Interviewer: The target is a DUF882 domain-containing protein, possibly a single domain of it: MSLEAYSILKNGNEKLSEHFKVREFYCRDGSDPVFIDTALVEVLEKIRTHFGKPVTITSGFRTASWNAKQKNAAKFSQHLYGKAADIQVQGISVEQVYAYADKLLGNVGGCGIYPPGLGRANGWVHVDVRKAKSRWKG

The starting design is a 71-residue minibinder: NFKEINRKAFKRFLKIMKKIKPEVPDEELLPYAMELFSNLKGEGRKDYENIDEDELIRKGRALYEEALRLQ

Here is the predicted structure of the unmutated complex.
């Protein structure tokens, strides 16, 4: 387990990697602690480098309270453990992001595609670093 | 790295959550122990090992029950 705890107030500007800072993984409820598994950051860096375009994390770490407010959120969401991110890559379709993330993760990790539509102005791709392979369409 | 979480305090918080919900597996209680820490830190608390157990149980139960209500 490579789980790390950070403070948005103290460490928010700290670089986790070439392209990602701690604050990008913050829980949208405004909590100061943020938990990040470094294996997730490594996956996101590979996605970022592959496409050569900015990656936006629309949801990273989630507290239990915040996760409970999310419609259809899994009770054991990998976001709760700092192992997941919902992402968008600038100028790249969710289909292209999903295809690469699926290939990158291979026989491990979770990867879900959430296309635009049905109340979603833009889609996203969920990636996580669970040990088992899981793939789905939202 | 658990720099912001005292290892003993975190084990204590998980044990508190287990007292509240003994039927729930420890892994499922972990996020609530993490959030209890976050809430106490946000209140300015620093002496986590010495916080009254009844207070921790009340706060942990309230947190768990509110999360269930929101689902």

Where do they meet?

Designer: Binder helix 2 runs across target P33, F35, F61, L80 and Y81, with binder E35 hydrogen-bonding to the backbone of target A64 and S65. Helix 1 lies by the strand carrying target A5, and helix 3 reaches target A68 and K69. All structures and outcomes here are computed, with no binder made or measured.

Interviewer: Binder A67, in helix 3, only grazes target A64 and A68. What does A67V do?

Designer: It is expected to enhance affinity greatly. Valine rests against target A64 and S65, probably filling space that alanine leaves open, though binder I5 loses target F35. This mutant becomes the baseline, which later mutants build on and are compared with until one improves on it.

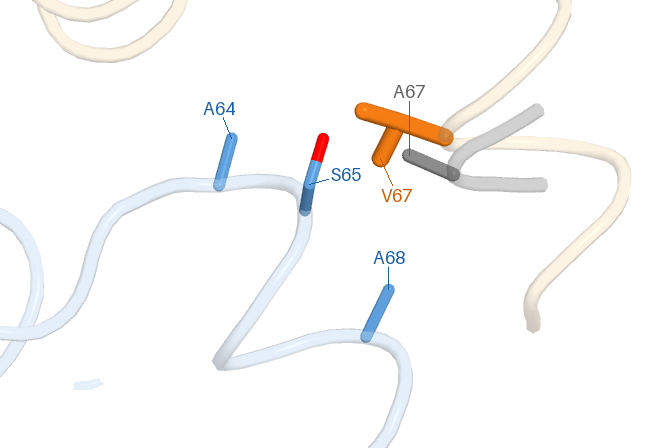
A67V beside target A64, S65 and A68, with the old side chain gray, the new one orange and target residues blue. Dashes in these pictures mark polar contacts in a single prediction; the text counts only contacts that most of the models share.

Interviewer: What about V67Y there, together with N6V in helix 1, where the asparagine contacts target A5?

Designer: That mutant is predicted to bind far worse, and no reliable pose emerges. Tyrosine may be too large to fit against the target helix, but N6V could also contribute.

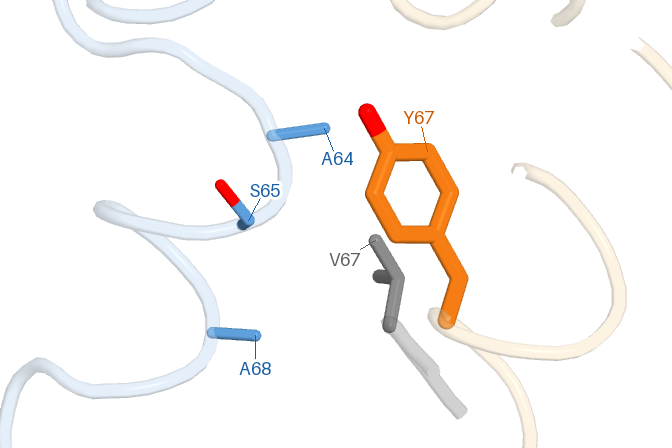
V67Y beside target A64, S65 and A68.

Interviewer: Binder F2, in helix 1, lies against target A5 and Y6. How does F2Y fare?

Designer: Predicted affinity is about the same, so phenylalanine stays. Tyrosine keeps the contact with target Y6 but not A5, suggesting that either aromatic ring serves.

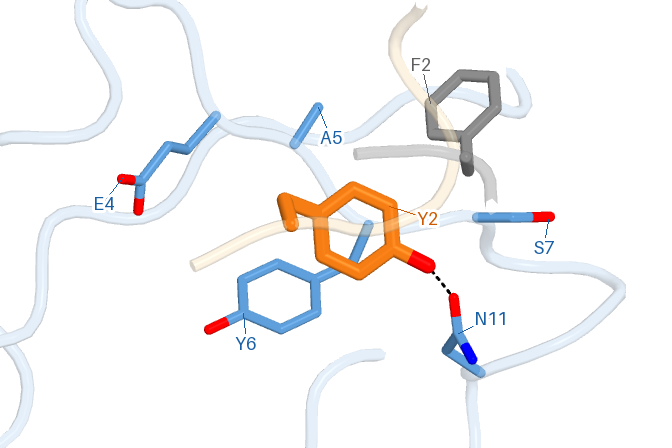
F2Y near target A5, Y6 and S7, with the old binder overlaid on the new pose.

Interviewer: In helix 2, binder M34 sits against target F35 and F61. What happens with M34W?

Designer: The predicted effect is negative. Tryptophan also reaches target A5 and P33, but binder F10 loses target F35, and binder S38 loses its hydrogen bond to target S31. The bulky ring may gain its contacts by displacing its neighbors.

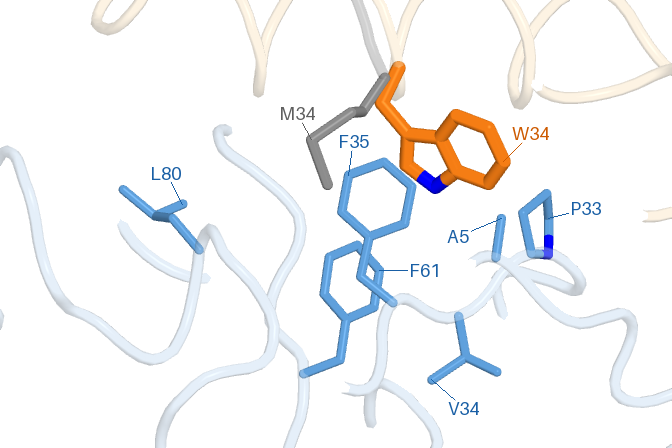
M34W among target A5, P33, F35 and F61.

Interviewer: Binder E35 touches target T63 and hydrogen-bonds to A64 and S65. And E35Q?

Designer: No real change in affinity is expected, and glutamate remains. Glutamine preserves those contacts, although binder S38 loses its bond to target S31. Hydrogen bonding seems to matter more here than charge.

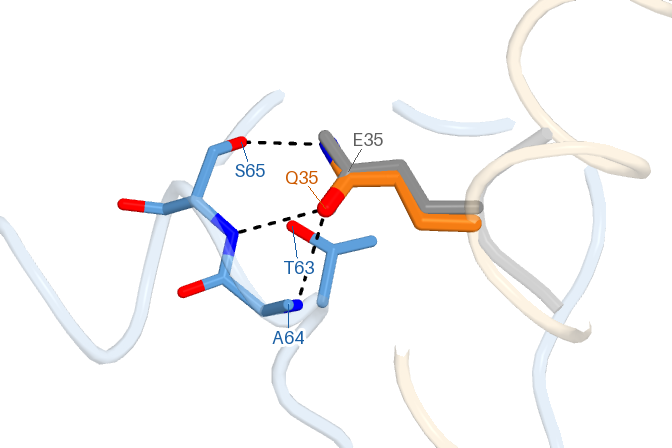
E35Q beside target T63, A64 and S65.

Interviewer: Binder S38, in helix 2, has that bond to target S31 and also touches P33. What about S38W?

Designer: It is predicted to destabilize the complex. Tryptophan keeps the bond and covers target S31, D32 and P33, but binder E35 loses target T63 and binder F37 loses target P33. Its bulk probably disturbs the seating of the helix.

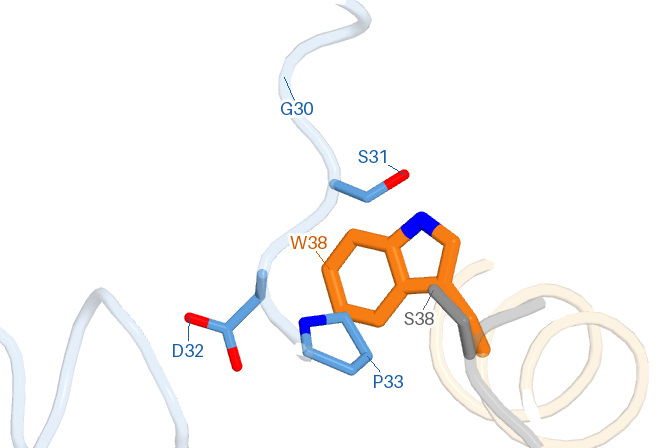
S38W beside target S31, D32 and P33.

Interviewer: Binder F10, in helix 1, leans on target A5 and F35. What does F10E do?

Designer: It is expected to reduce affinity. Glutamate finds no lasting contact, though binder F2 gains target S7. A charged group is probably a poor replacement for a ring on this nonpolar patch.

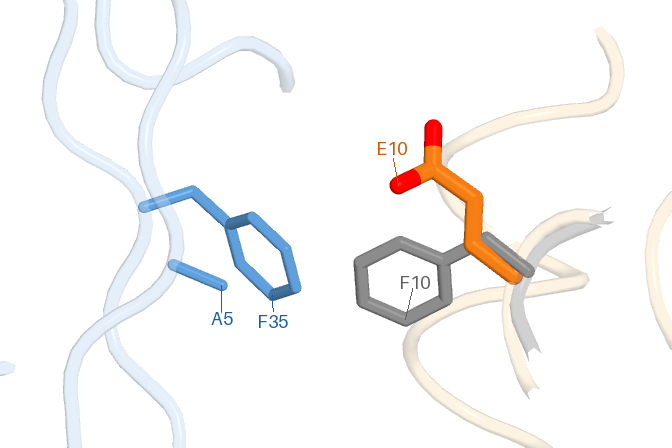
F10E near target A5 and F35.

Interviewer: Binder P31, in helix 2, nestles against target L80 and Y81. How about P31Y?

Designer: The predicted effect is strongly negative. There is no dependable pose to read contacts from, but a space that suits compact proline may be unable to hold tyrosine.

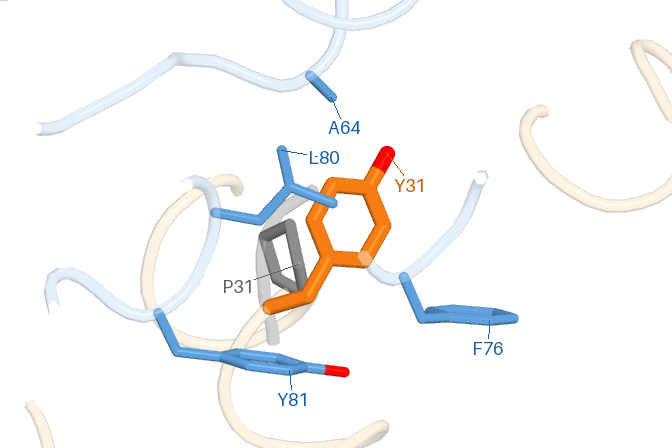
P31Y among target A64, F76, L80 and Y81.

Interviewer: Binder N6 touches target A5, while binder L68, in helix 3, has no consistent partner. What if N6A and L68E are combined?

Designer: The mutant is predicted to bind better, and both mutations enter the baseline. Alanine only brushes target A5, while glutamate forms a salt bridge with target K75. Elsewhere, binder R45 replaces K41 in pairing with target D32, binder F2 gains target S7, and binder S38 and V67 lose target S31 and S65, respectively. The new charge pair may help, but neither mutation can be credited alone.

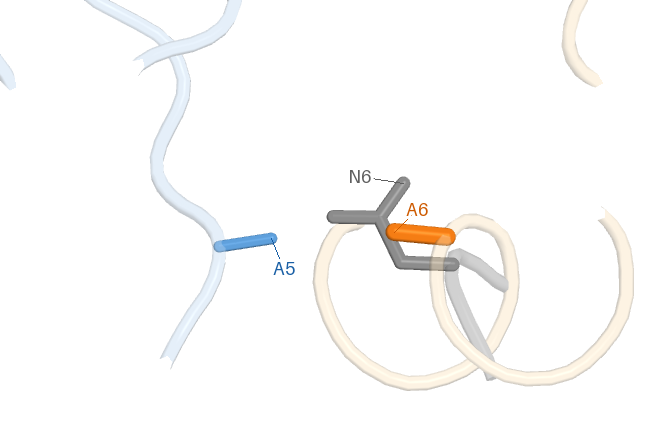
N6A beside target A5.

Interviewer: Binder L63, in helix 3, just reaches target S65. What follows from L63K?

Designer: Affinity is expected to fall. Lysine hydrogen-bonds to target S65, but binder M34 loses target F61 and binder E35 loses target T63. The added bond apparently cannot make up for a looser helix 2.

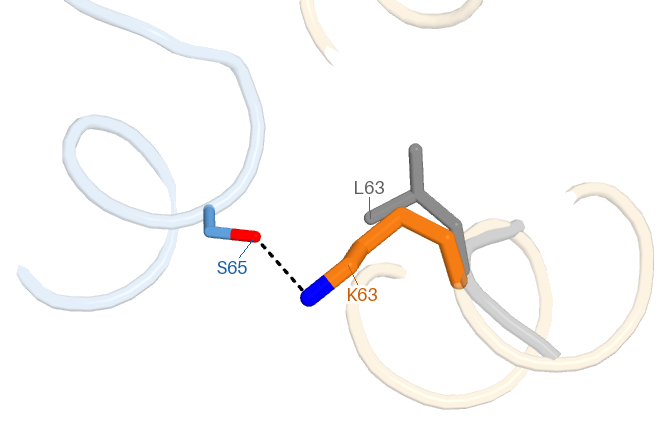
L63K beside target S65.

Interviewer: Binder L30, in helix 2, rests on target Y81. And L30F?

Designer: The predicted effect is neutral, so leucine stays. Phenylalanine still meets target Y81, while binder F10 and M34 lose target F35 and F61, respectively. The contacts don't explain why those losses cost so little.

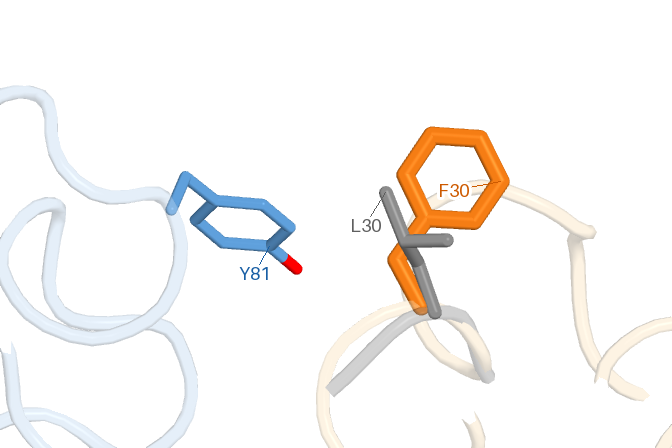
L30F beside target Y81.

Interviewer: Binder E68 pairs with target K75. What does shortening it with E68D do?

Designer: The mutant is predicted to bind about as well, and glutamate is retained. Aspartate holds no stable contact, which suggests that the salt bridge contributes little and may not explain the gain from N6A with L68E.

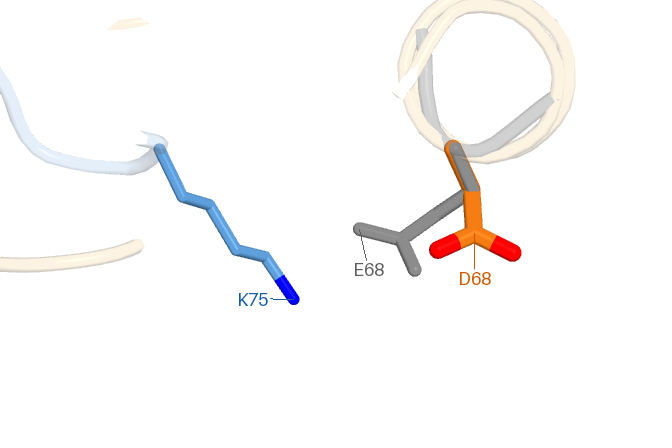
E68D near target K75.

Interviewer: Binder F2 now contacts target A5, Y6, S7 and P33, and binder L70, in helix 3, contacts target A68 and K69. What about F2N with L70Y?

Designer: Together they are predicted to destabilize the complex severely. Asparagine makes no persistent contact, whereas tyrosine keeps leucine's partners. Target D32 switches back to binder K41, and binder V67 regains target S65. Losing the ring at binder position 2 is the likelier cause, though the mutations aren't separated.

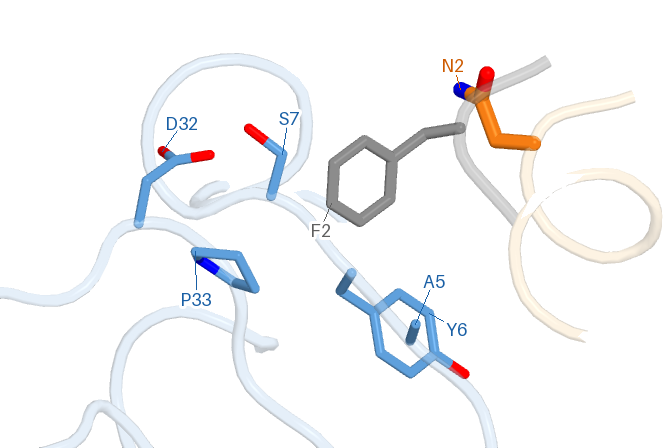
F2N near target A5, Y6, S7 and P33.

Interviewer: Binder N39, in helix 2, has no regular contact with the target. How does N39R fare?

Designer: The predicted effect is positive, and it joins the baseline. Arginine hydrogen-bonds to target S65, probably because it reaches farther. Binder K41 takes over target D32 from binder R45 and also touches target P33, while binder E35 sits near the like-charged target D29.

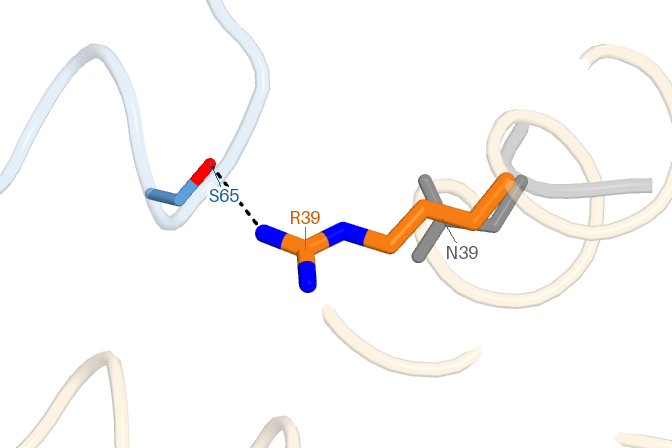
N39R beside target S65.

Interviewer: Binder L70 now lies along target S65, A68 and K69. What happens with L70E?

Designer: Predicted stability hardly moves, so leucine is kept. Glutamate touches only target A68, suggesting that the other contacts at this edge are dispensable.

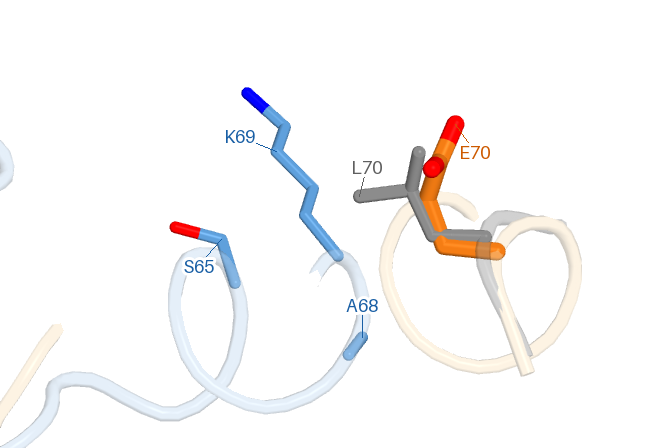
L70E beside target S65, A68 and K69.

Interviewer: Binder V67 sits against target A64 and S65. And V67I?

Designer: It is expected to leave affinity much as it is, and valine stays. Isoleucine meets the same residues, so either branched side chain seems to fill the space.

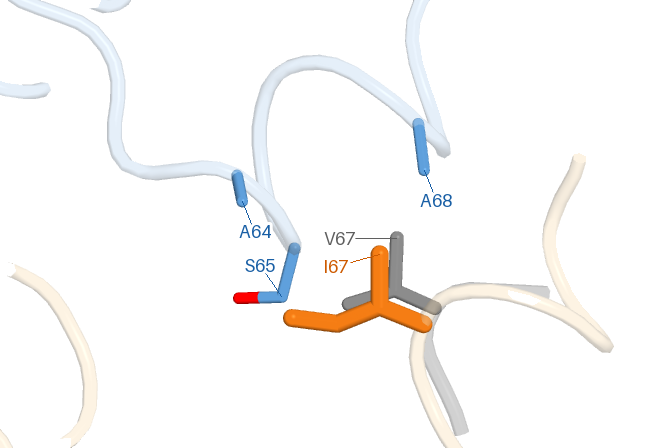
V67I beside target A64, S65 and A68.

Interviewer: In this baseline, binder E68 only skims target K75. What does E68Y do?

Designer: Predicted binding is essentially unchanged, so the baseline stands. Tyrosine has no settled target contact, consistent with a tolerant, peripheral position.

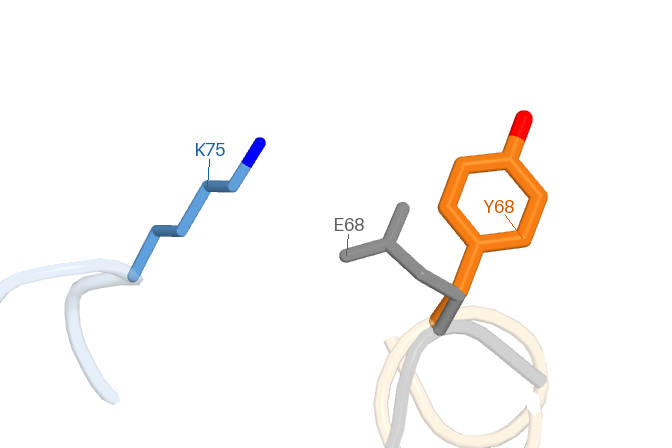
E68Y near target K75.

Interviewer: Which design is best overall?

Designer: The one carrying A67V, N6A, L68E and N39R. It is predicted to bind far better than the start, with a confidently modelled interface: NFKEIARKAFKRFLKIMKKIKPEVPDEELLPYAMELFSRLKGEGRKDYENIDEDELIRKGRALYEEVERLQ

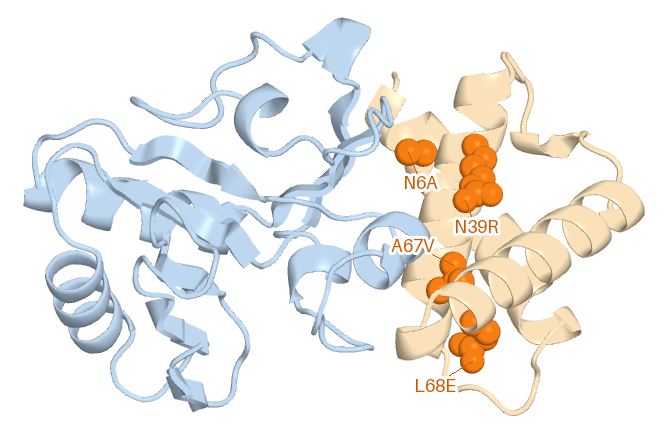
The whole complex, with the target pale blue, the binder pale orange and side chains that differ from the start as orange spheres.

Interviewer: So what does this target want from a binder?

Designer: The predictions favor a closely seated helix 2. That means compact P31 against target L80 and Y81, flexible M34 against target F35 and F61, and small S38 by target P33. Glutamate or glutamine at binder position 35 accepts hydrogen bonds from the backbone of target A64 and S65, while long R39 on the binder reaches target S65.

On the flanking helices, they favor nonpolar F10, probably an aromatic ring at binder position 2 against target Y6, and valine or isoleucine at binder position 67 against target A64. Binder position 68 tolerates varied side chains, and 70 accepts leucine or glutamate.

They disfavor large aromatics at binder positions 31, 34, 38 and possibly 67, as well as glutamate at 10 and lysine at 63. Added contacts tend to lower predicted affinity when they come at the expense of those helix 2 already makes.